Designing a nanobody against a DUF2577 protein

The target is a DUF2577 domain-containing protein, or possibly one domain of it, from unclassified Lachnospiraceae.

Target sequence: MKKKILDLMKTEFLKNLSLADLELLEGEEGEIKKRDANGIETGDIEHFAKILVEVKKGNGALSRLQIPVKIPNGKLKFKSEEIENGTQSYLVYFKDLEISFIDSKGNAYFRAKDYEIEEDKNDDFK

Starting nanobody: QVQLVESGGGLVQAGGSLRLSCAASGSISGSYIMGWYRQAPGKQRELVAAITPPGWTIYADSVKGRFTISRDNAKNTVYLQMNSLKPGDTAVYYCNLSLSSSYGTVDYWGQGTQVTVSS

Co-folded model of the target and the binder:
Amino acid sequence: MKKKILDLMKTEFLKNLSLADLELLEGEEGEIKKRDANGIETGDIEHFAKILVEVKKGNGALSRLQIPVKIPNGKLKFKSEEIENGTQSYLVYFKDLEISFIDSKGNAYFRAKDYEIEEDKNDDFK
Amino acid sequence: QVQLVESGGGLVQAGGSLRLSCAASGSISGSYIMGWYRQAPGKQRELVAAITPPGWTIYADSVKGRFTISRDNAKNTVYLQMNSLKPGDTAVYYCNLSLSSSYGTVDYWGQGTQVTVSS
Repeated sequence: MKKKILDLMKTEFLKNLSLADLELLEGEEGEIKKRDANGIETGDIEHFAKILVEVKKGNGALSRLQIPVKIPNGKLKFKSEEIENGTQSYLVYFKDLEISFIDSKGNAYFRAKDYEIEEDKNDDFK
Repeated sequence: QVQLVESGGGLVQAGGSLRLSCAASGSISGSYIMGWYRQAPGKQRELVAAITPPGWTIYADSVKGRFTISRDNAKNTVYLQMNSLKPGDTAVYYCNLSLSSSYGTVDYWGQGTQVTVSS
């Protein structure tokens, strides 16, 4: 019963987050060198992208929440300089956003299968 | 302004199918999510399905595998194919278009279309 309630809360949270306006803050690419059972590098590399997003203001209780999302085998689809210098602003959409796990301290770790960005240039119908 | 017009609702026997359509008209600029929500009498409105600008979909657990959302970007129209309908799917179905703005999300809603599933 306790696990079922937690699963329902996670499902609802992920749906709300997936429908929220997400602003791109930053991103990085990383690699993990795979090792065999004896701890010896196999020569295989696991690539990933990790992007940080923020829920835009005006989204209720989720407003300004910052969430790092890992994209296994992902690449950055933007130039970090554009974000850091404030010359570009992007909305982010995730494919299959989910919680990978929640650690013993209650921290949630997020991943998605893919992401796309759209320029955040127009905010109304004037 | 954005206007949403739903169509395709009606009465159908359990196990049957319906296809809902929602056409958006007006001046639409920027990124938006389109989707379907439903509300049965005495219940809160709930998400059924949504489709994001890249074409990725989100479904309520209760409809996964039975309902399919799709979009025709050229016509600003979203569809909901509803298969294997159950009496519990009976509700008014509302089309939604959500736009991002500097002040947050701006939601537009259709007038709703009734779906009634008889046993």

The target's site includes helical residues K15, S18 and L19, strand residues L91, Y93–K95, D114–E116 and E118, and loops around D21, K56 and D120. Numbering runs sequentially along each chain rather than by an antibody scheme. Every structure and binding outcome here is computed, and none is measured.

Replacements are always in the nanobody, and the residues they contact belong to the target. Each step modifies the reference, the best design so far, and is compared with it.

1. What happens with W56Y in CDR2 and S100R in CDR3? Prediction: Binding is expected to stay about the same, so the reference is kept. Y56 retains tryptophan's contacts with Y93, F94, K95, Y115 and E116, losing only D114. R100 trades serine's hydrogen bond to K56 for a salt bridge with D21 and a contact with Y93. The nanobody's I33, S101 and T105 each lose an interaction, so gains and losses may cancel.

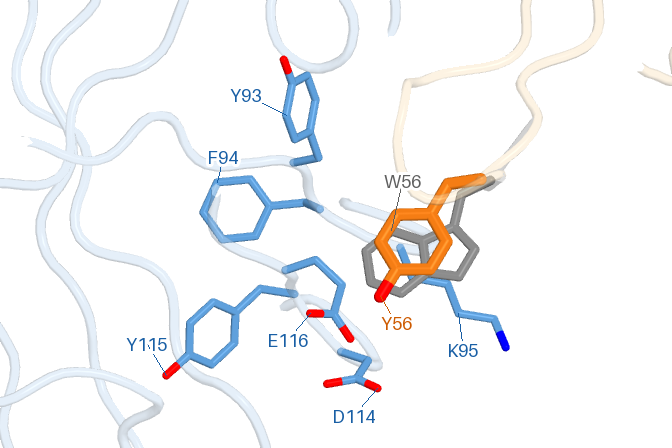
W56Y beside target Y93–K95 and D114–E116, with the old side chain gray, the new one orange and target residues blue. Only one of the repeated predictions is pictured each time, with dashes for its possible hydrogen bonds; the text counts only contacts that most of the models share.

2. How do G30P in CDR1 and W56G fare? Prediction: The pair is predicted to diminish binding greatly, with no reliable placement on the target. G30 only grazes N122 in the reference, whereas W56 spans six strand residues. Removing that broad ring is the likelier cause, although proline could also constrain CDR1.

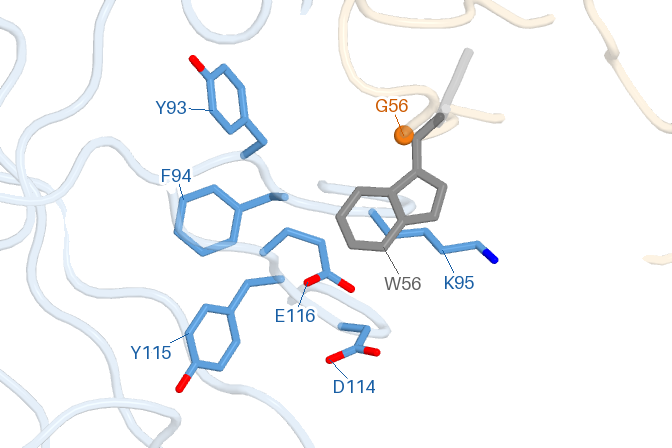
W56G with target Y93–K95 and D114–E116.

3. What follows from I58W in CDR2 and L99M in CDR3? Prediction: Together they are predicted to diminish binding sharply, leaving the pose uncertain. The original I58 rests against S18 and L19, while L99 hardly reaches D21. Tryptophan may be too bulky beside the helix, but its effect cannot be separated from methionine's.

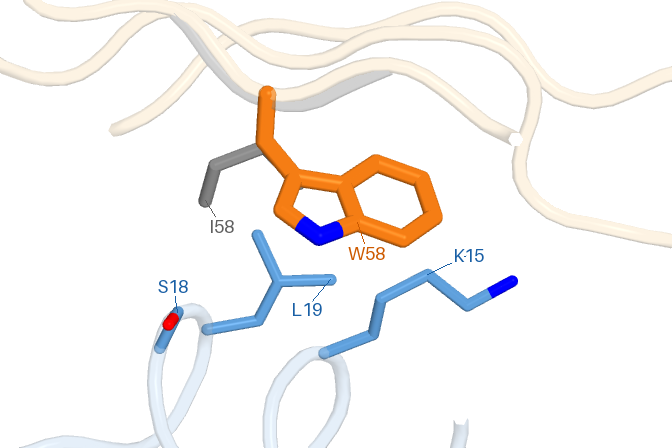
I58W laid onto the earlier pose, near target K15, S18 and L19.

4. What about W56M with Y108H in CDR3? Prediction: These are predicted to diminish binding severely, and no dependable complex emerges. Y108 has no consistent target contact to lose, which casts suspicion on position 56. Methionine is hydrophobic but lacks the flat face that tryptophan lays across the strands.

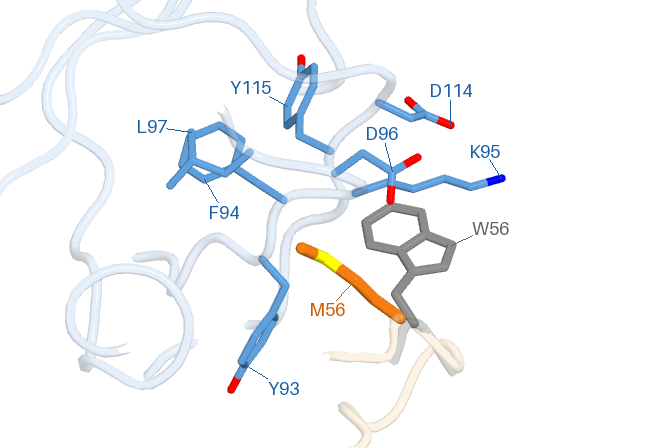
W56M laid onto the earlier pose, near target Y93–L97, D114 and Y115.

5. How does G30E combine with S100R? Prediction: This pair is predicted to boost binding and becomes the reference. R100 gives up serine's contacts with K56 and L91, but forms a salt bridge with D21, hydrogen-bonds to the A20 backbone and touches Y93. E30 merely brushes K121. Elsewhere, A50 gains contact with L19 and I58 with K15, while S101 and T105 each lose a hydrogen bond. Arginine's reach and charge plausibly suit the acidic D21, and unlike in step 1, W56 remains. Neither replacement is tested alone.

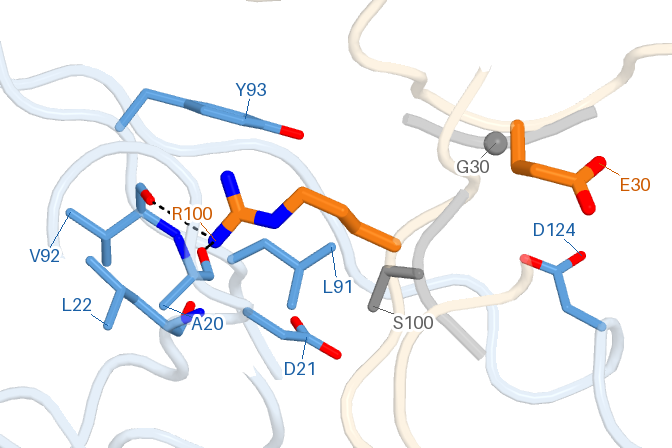
S100R and G30E, with target residues including A20, D21, Y93 and D124.

6. What do S31R in CDR1 and P54L in CDR2 do? Prediction: They are predicted to diminish binding heavily, with the docking unresolved. In the reference, S31 hydrogen-bonds to E118, and P54 sits against Y93 and E116. Arginine complements glutamate in charge but may be too long here, and leucine removes a ring that may hold the loop in shape.

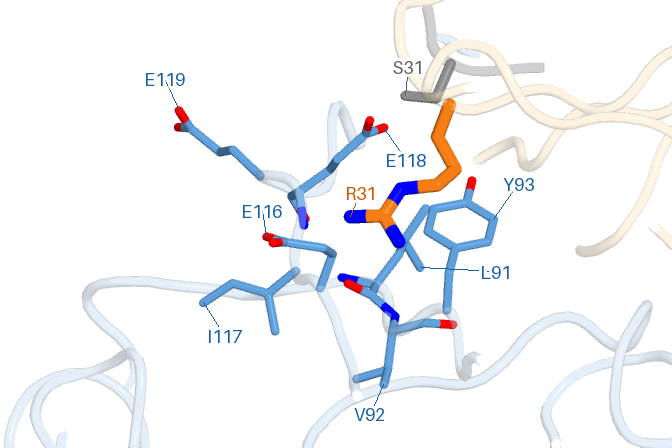
S31R laid onto the earlier pose, near target Y93, E116 and E118.

7. What is the effect of S31Y and I58N? Prediction: The combination is predicted to diminish binding substantially. Y31 leans on E118 without serine's hydrogen bond. N58 only skims S18 and L19, whereas isoleucine fits against both and K15. Losing a polar anchor and a hydrophobic contact at once could explain the drop.

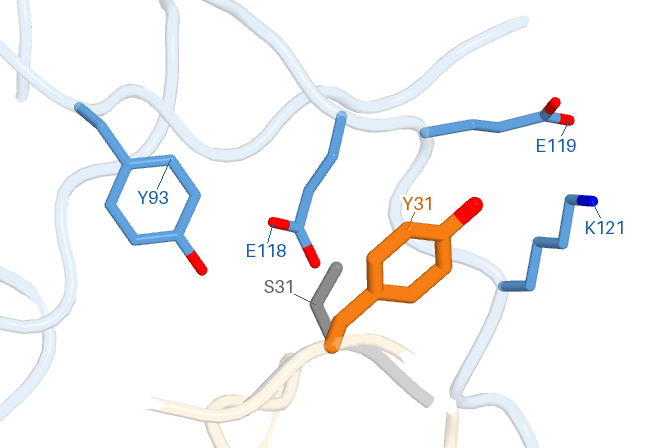
S31Y with target Y93, E118, E119 and K121.

8. How does the design respond to Y59E in CDR2 and R100S? Prediction: This step is predicted to diminish binding. Like tyrosine, E59 scarcely touches K15, despite its complementary charge. S100 hydrogen-bonds to K56 and, through a backbone contact, to N122, and T105 gains bonds to K57 and N59. However, arginine's links to A20 and Y93 and its D21 salt bridge disappear. This supports a role for R100, though E59 may share the blame.

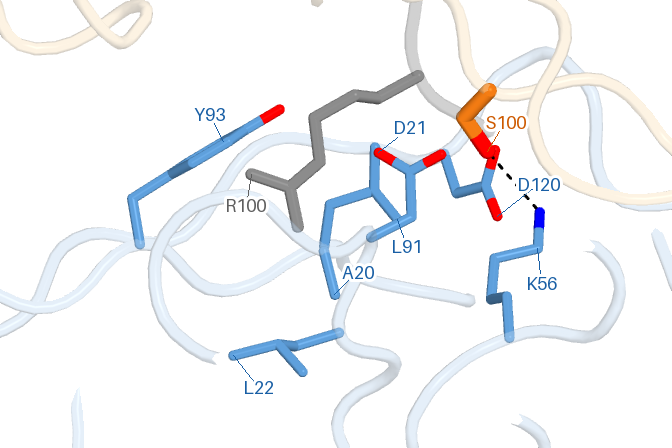
R100S with target residues including A20, D21, K56 and Y93.

9. What comes of P54T and W56F? Prediction: The two are predicted to diminish binding greatly, and no trustworthy pose is found. Both original residues contact Y93 and E116. Phenylalanine stays aromatic but is smaller than tryptophan and lacks the hydrogen-bond donor shared by tryptophan and tyrosine. That difference, the loss of proline's rigidity, or both could matter.

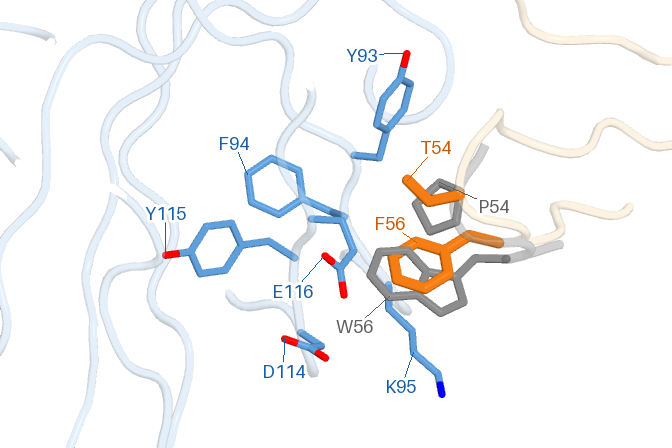
W56F and P54T with target Y93–K95 and D114–E116.

10. How do I58L and Y59W fare? Prediction: They are predicted to boost binding, and both are carried forward in a new reference. L58 keeps isoleucine's contacts with S18 and L19 but releases K15. W59 makes a backbone hydrogen bond with K15, which tyrosine only grazes. Since that bond involves backbone, the pair may help by seating CDR2 better along the helix.

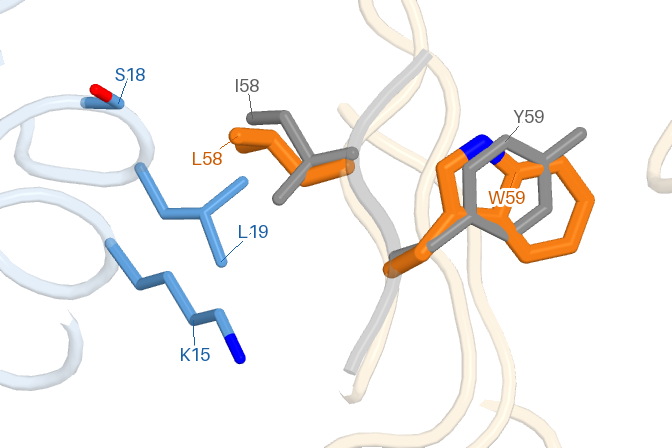
I58L and Y59W with target K15, S18 and L19.

11. What happens with S31V and R100Y? Prediction: This pairing is predicted to diminish binding steeply, leaving no credible placement. In the reference, S31 now hydrogen-bonds to both Y93 and E118, while R100 bonds to the A20 backbone and lies against D21. Valine has no hydroxyl and tyrosine no positive charge, so two polar attachments are probably disrupted.

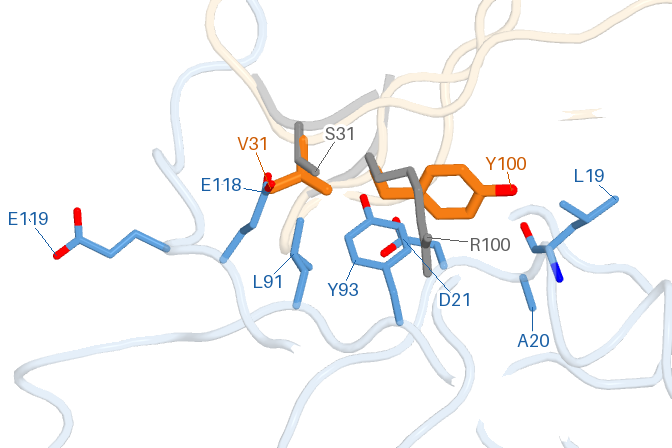
R100Y and S31V laid onto the earlier pose, near target A20, D21, Y93 and E118.

12. What about P53A and W56D, both in CDR2? Prediction: They are predicted to diminish binding drastically, and the pose cannot be established. The original P53 contacts Y93 and E118, and alanine offers less surface and rigidity. Aspartate replaces tryptophan's broad ring with a small negative group, probably unwelcome near D114 and E116.

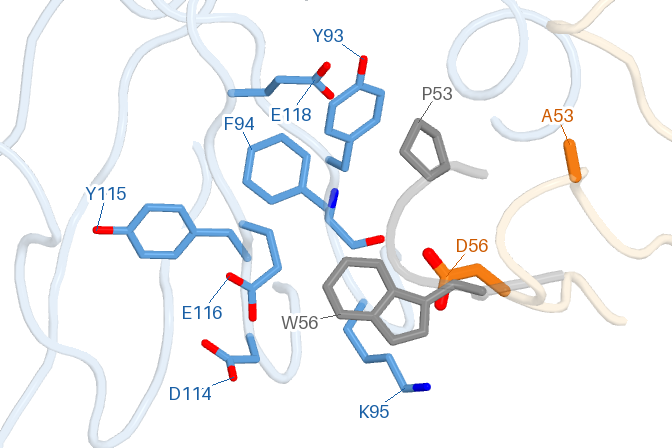
W56D and P53A with target Y93–K95, D114–E116 and E118.

13. What follows from P54Q with T105R in CDR3? Prediction: These are predicted to diminish binding by a wide margin, with no settled docking. Glutamine removes the proline beside Y93 and E116. T105 rests against D21, where arginine's charge looks suitable, but its length might crowd the nearby R100. Either replacement could be responsible.

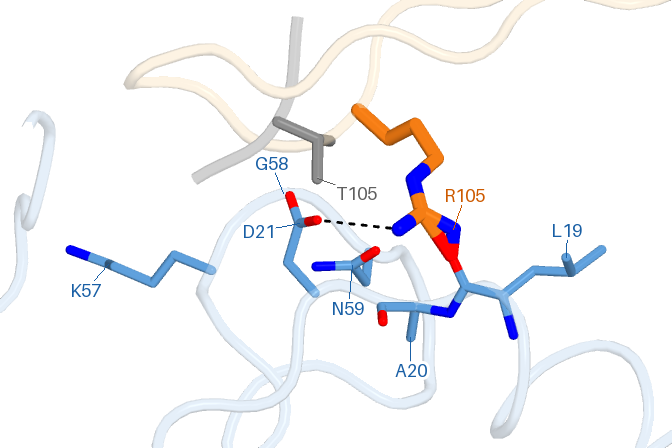
T105R with target L19–D21 and K57–N59.

14. How does the design respond to E30N and S102Q in CDR3? Prediction: Modelled binding is essentially unchanged, and the reference stays. N30 removes a like-charge encounter with D124 and hydrogen-bonds to D120 and the K121 backbone. Q102 retains serine's bonds to D120 but loses E23 and K56. The nanobody's S31 gains packing with Y93 while its L47 loses L19, so these exchanges may balance.

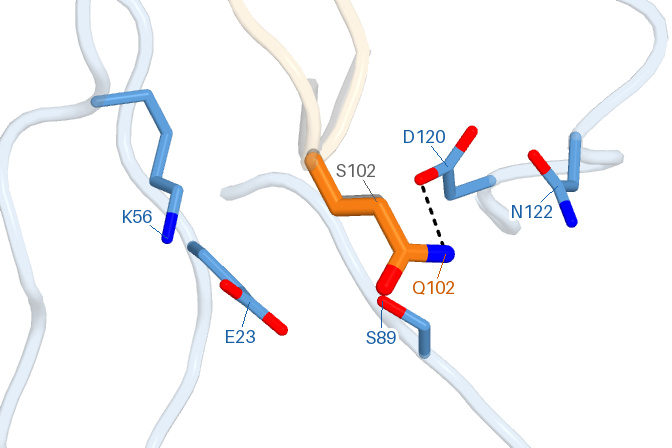
S102Q with target E23, K56, S89, D120 and N122.

15. What do E30W and P53N do? Prediction: Together they are predicted to diminish binding markedly, and the placement becomes unreliable. Tryptophan removes glutamate's possible repulsion with D124 but brings bulk to a polar loop. Asparagine replaces the proline against Y93 and E118. Since position 30 accepts glycine, glutamate and asparagine, losing P53 is a plausible cause, though bulk could also contribute.

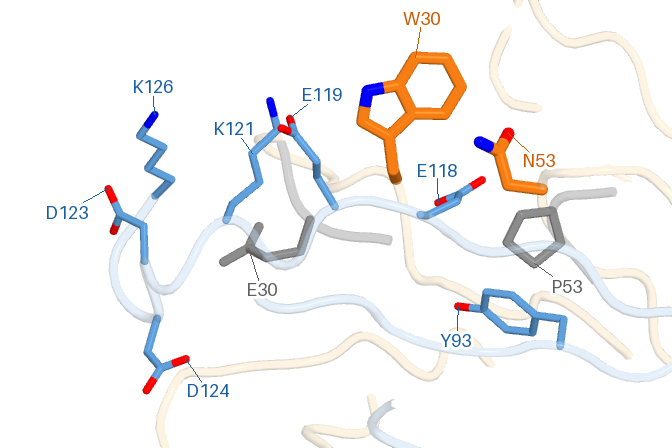
E30W and P53N laid onto the earlier pose, near target Y93, E118, K121 and D124.

16. What is the effect of A50M in CDR2 and G104D in CDR3? Prediction: The pair is predicted to diminish binding greatly. M50 still contacts L19, while D104 brushes D21 and loses glycine's faint contacts with K56 and K57. The nanobody shifts, breaking the links from its S31 to Y93, L47 to L19 and P53 to E118. Methionine may wedge the surfaces apart, or aspartate may be repelled by D21.

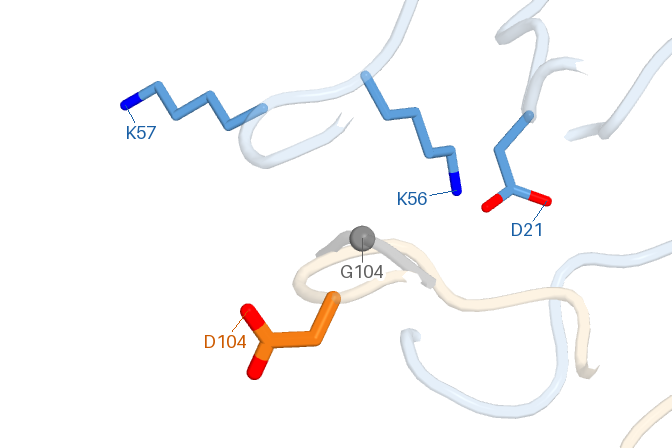
G104D with target D21, K56 and K57.

The best design comes from step 10 and carries G30E, I58L, Y59W and S100R. It is predicted to bind better than the start, with a moderately confident interface.

Final nanobody: QVQLVESGGGLVQAGGSLRLSCAASGSISESYIMGWYRQAPGKQRELVAAITPPGWTLWADSVKGRFTISRDNAKNTVYLQMNSLKPGDTAVYYCNLSLRSSYGTVDYWGQGTQVTVSS

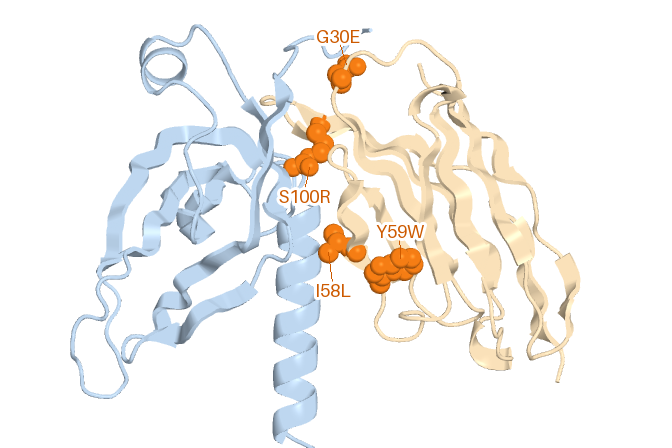
The final complex, with the target pale blue, the nanobody pale orange and side chains that differ from the start as orange spheres.

Because replacements come in pairs, lessons about single positions remain inferences. On the target's strands around Y93, the predictions favor a broad aromatic at nanobody position 56, preferably tryptophan, supported by prolines at 53 and 54. A small hydroxyl-bearing residue at 31 suits Y93 and E118.

Along the target's K15–L19 stretch, they favor leucine at nanobody position 58 with tryptophan at 59, and a small residue at 50. Near the target's A20 and D21, they favor arginine at 100. Positions 30 and 102 appear to allow some polar variation.

The changes to avoid, according to these predictions, are removing the ring at 56, replacing either proline, substituting serine 31, putting a bulky or polar residue at 58, and enlarging 50 while adding negative charge at 104.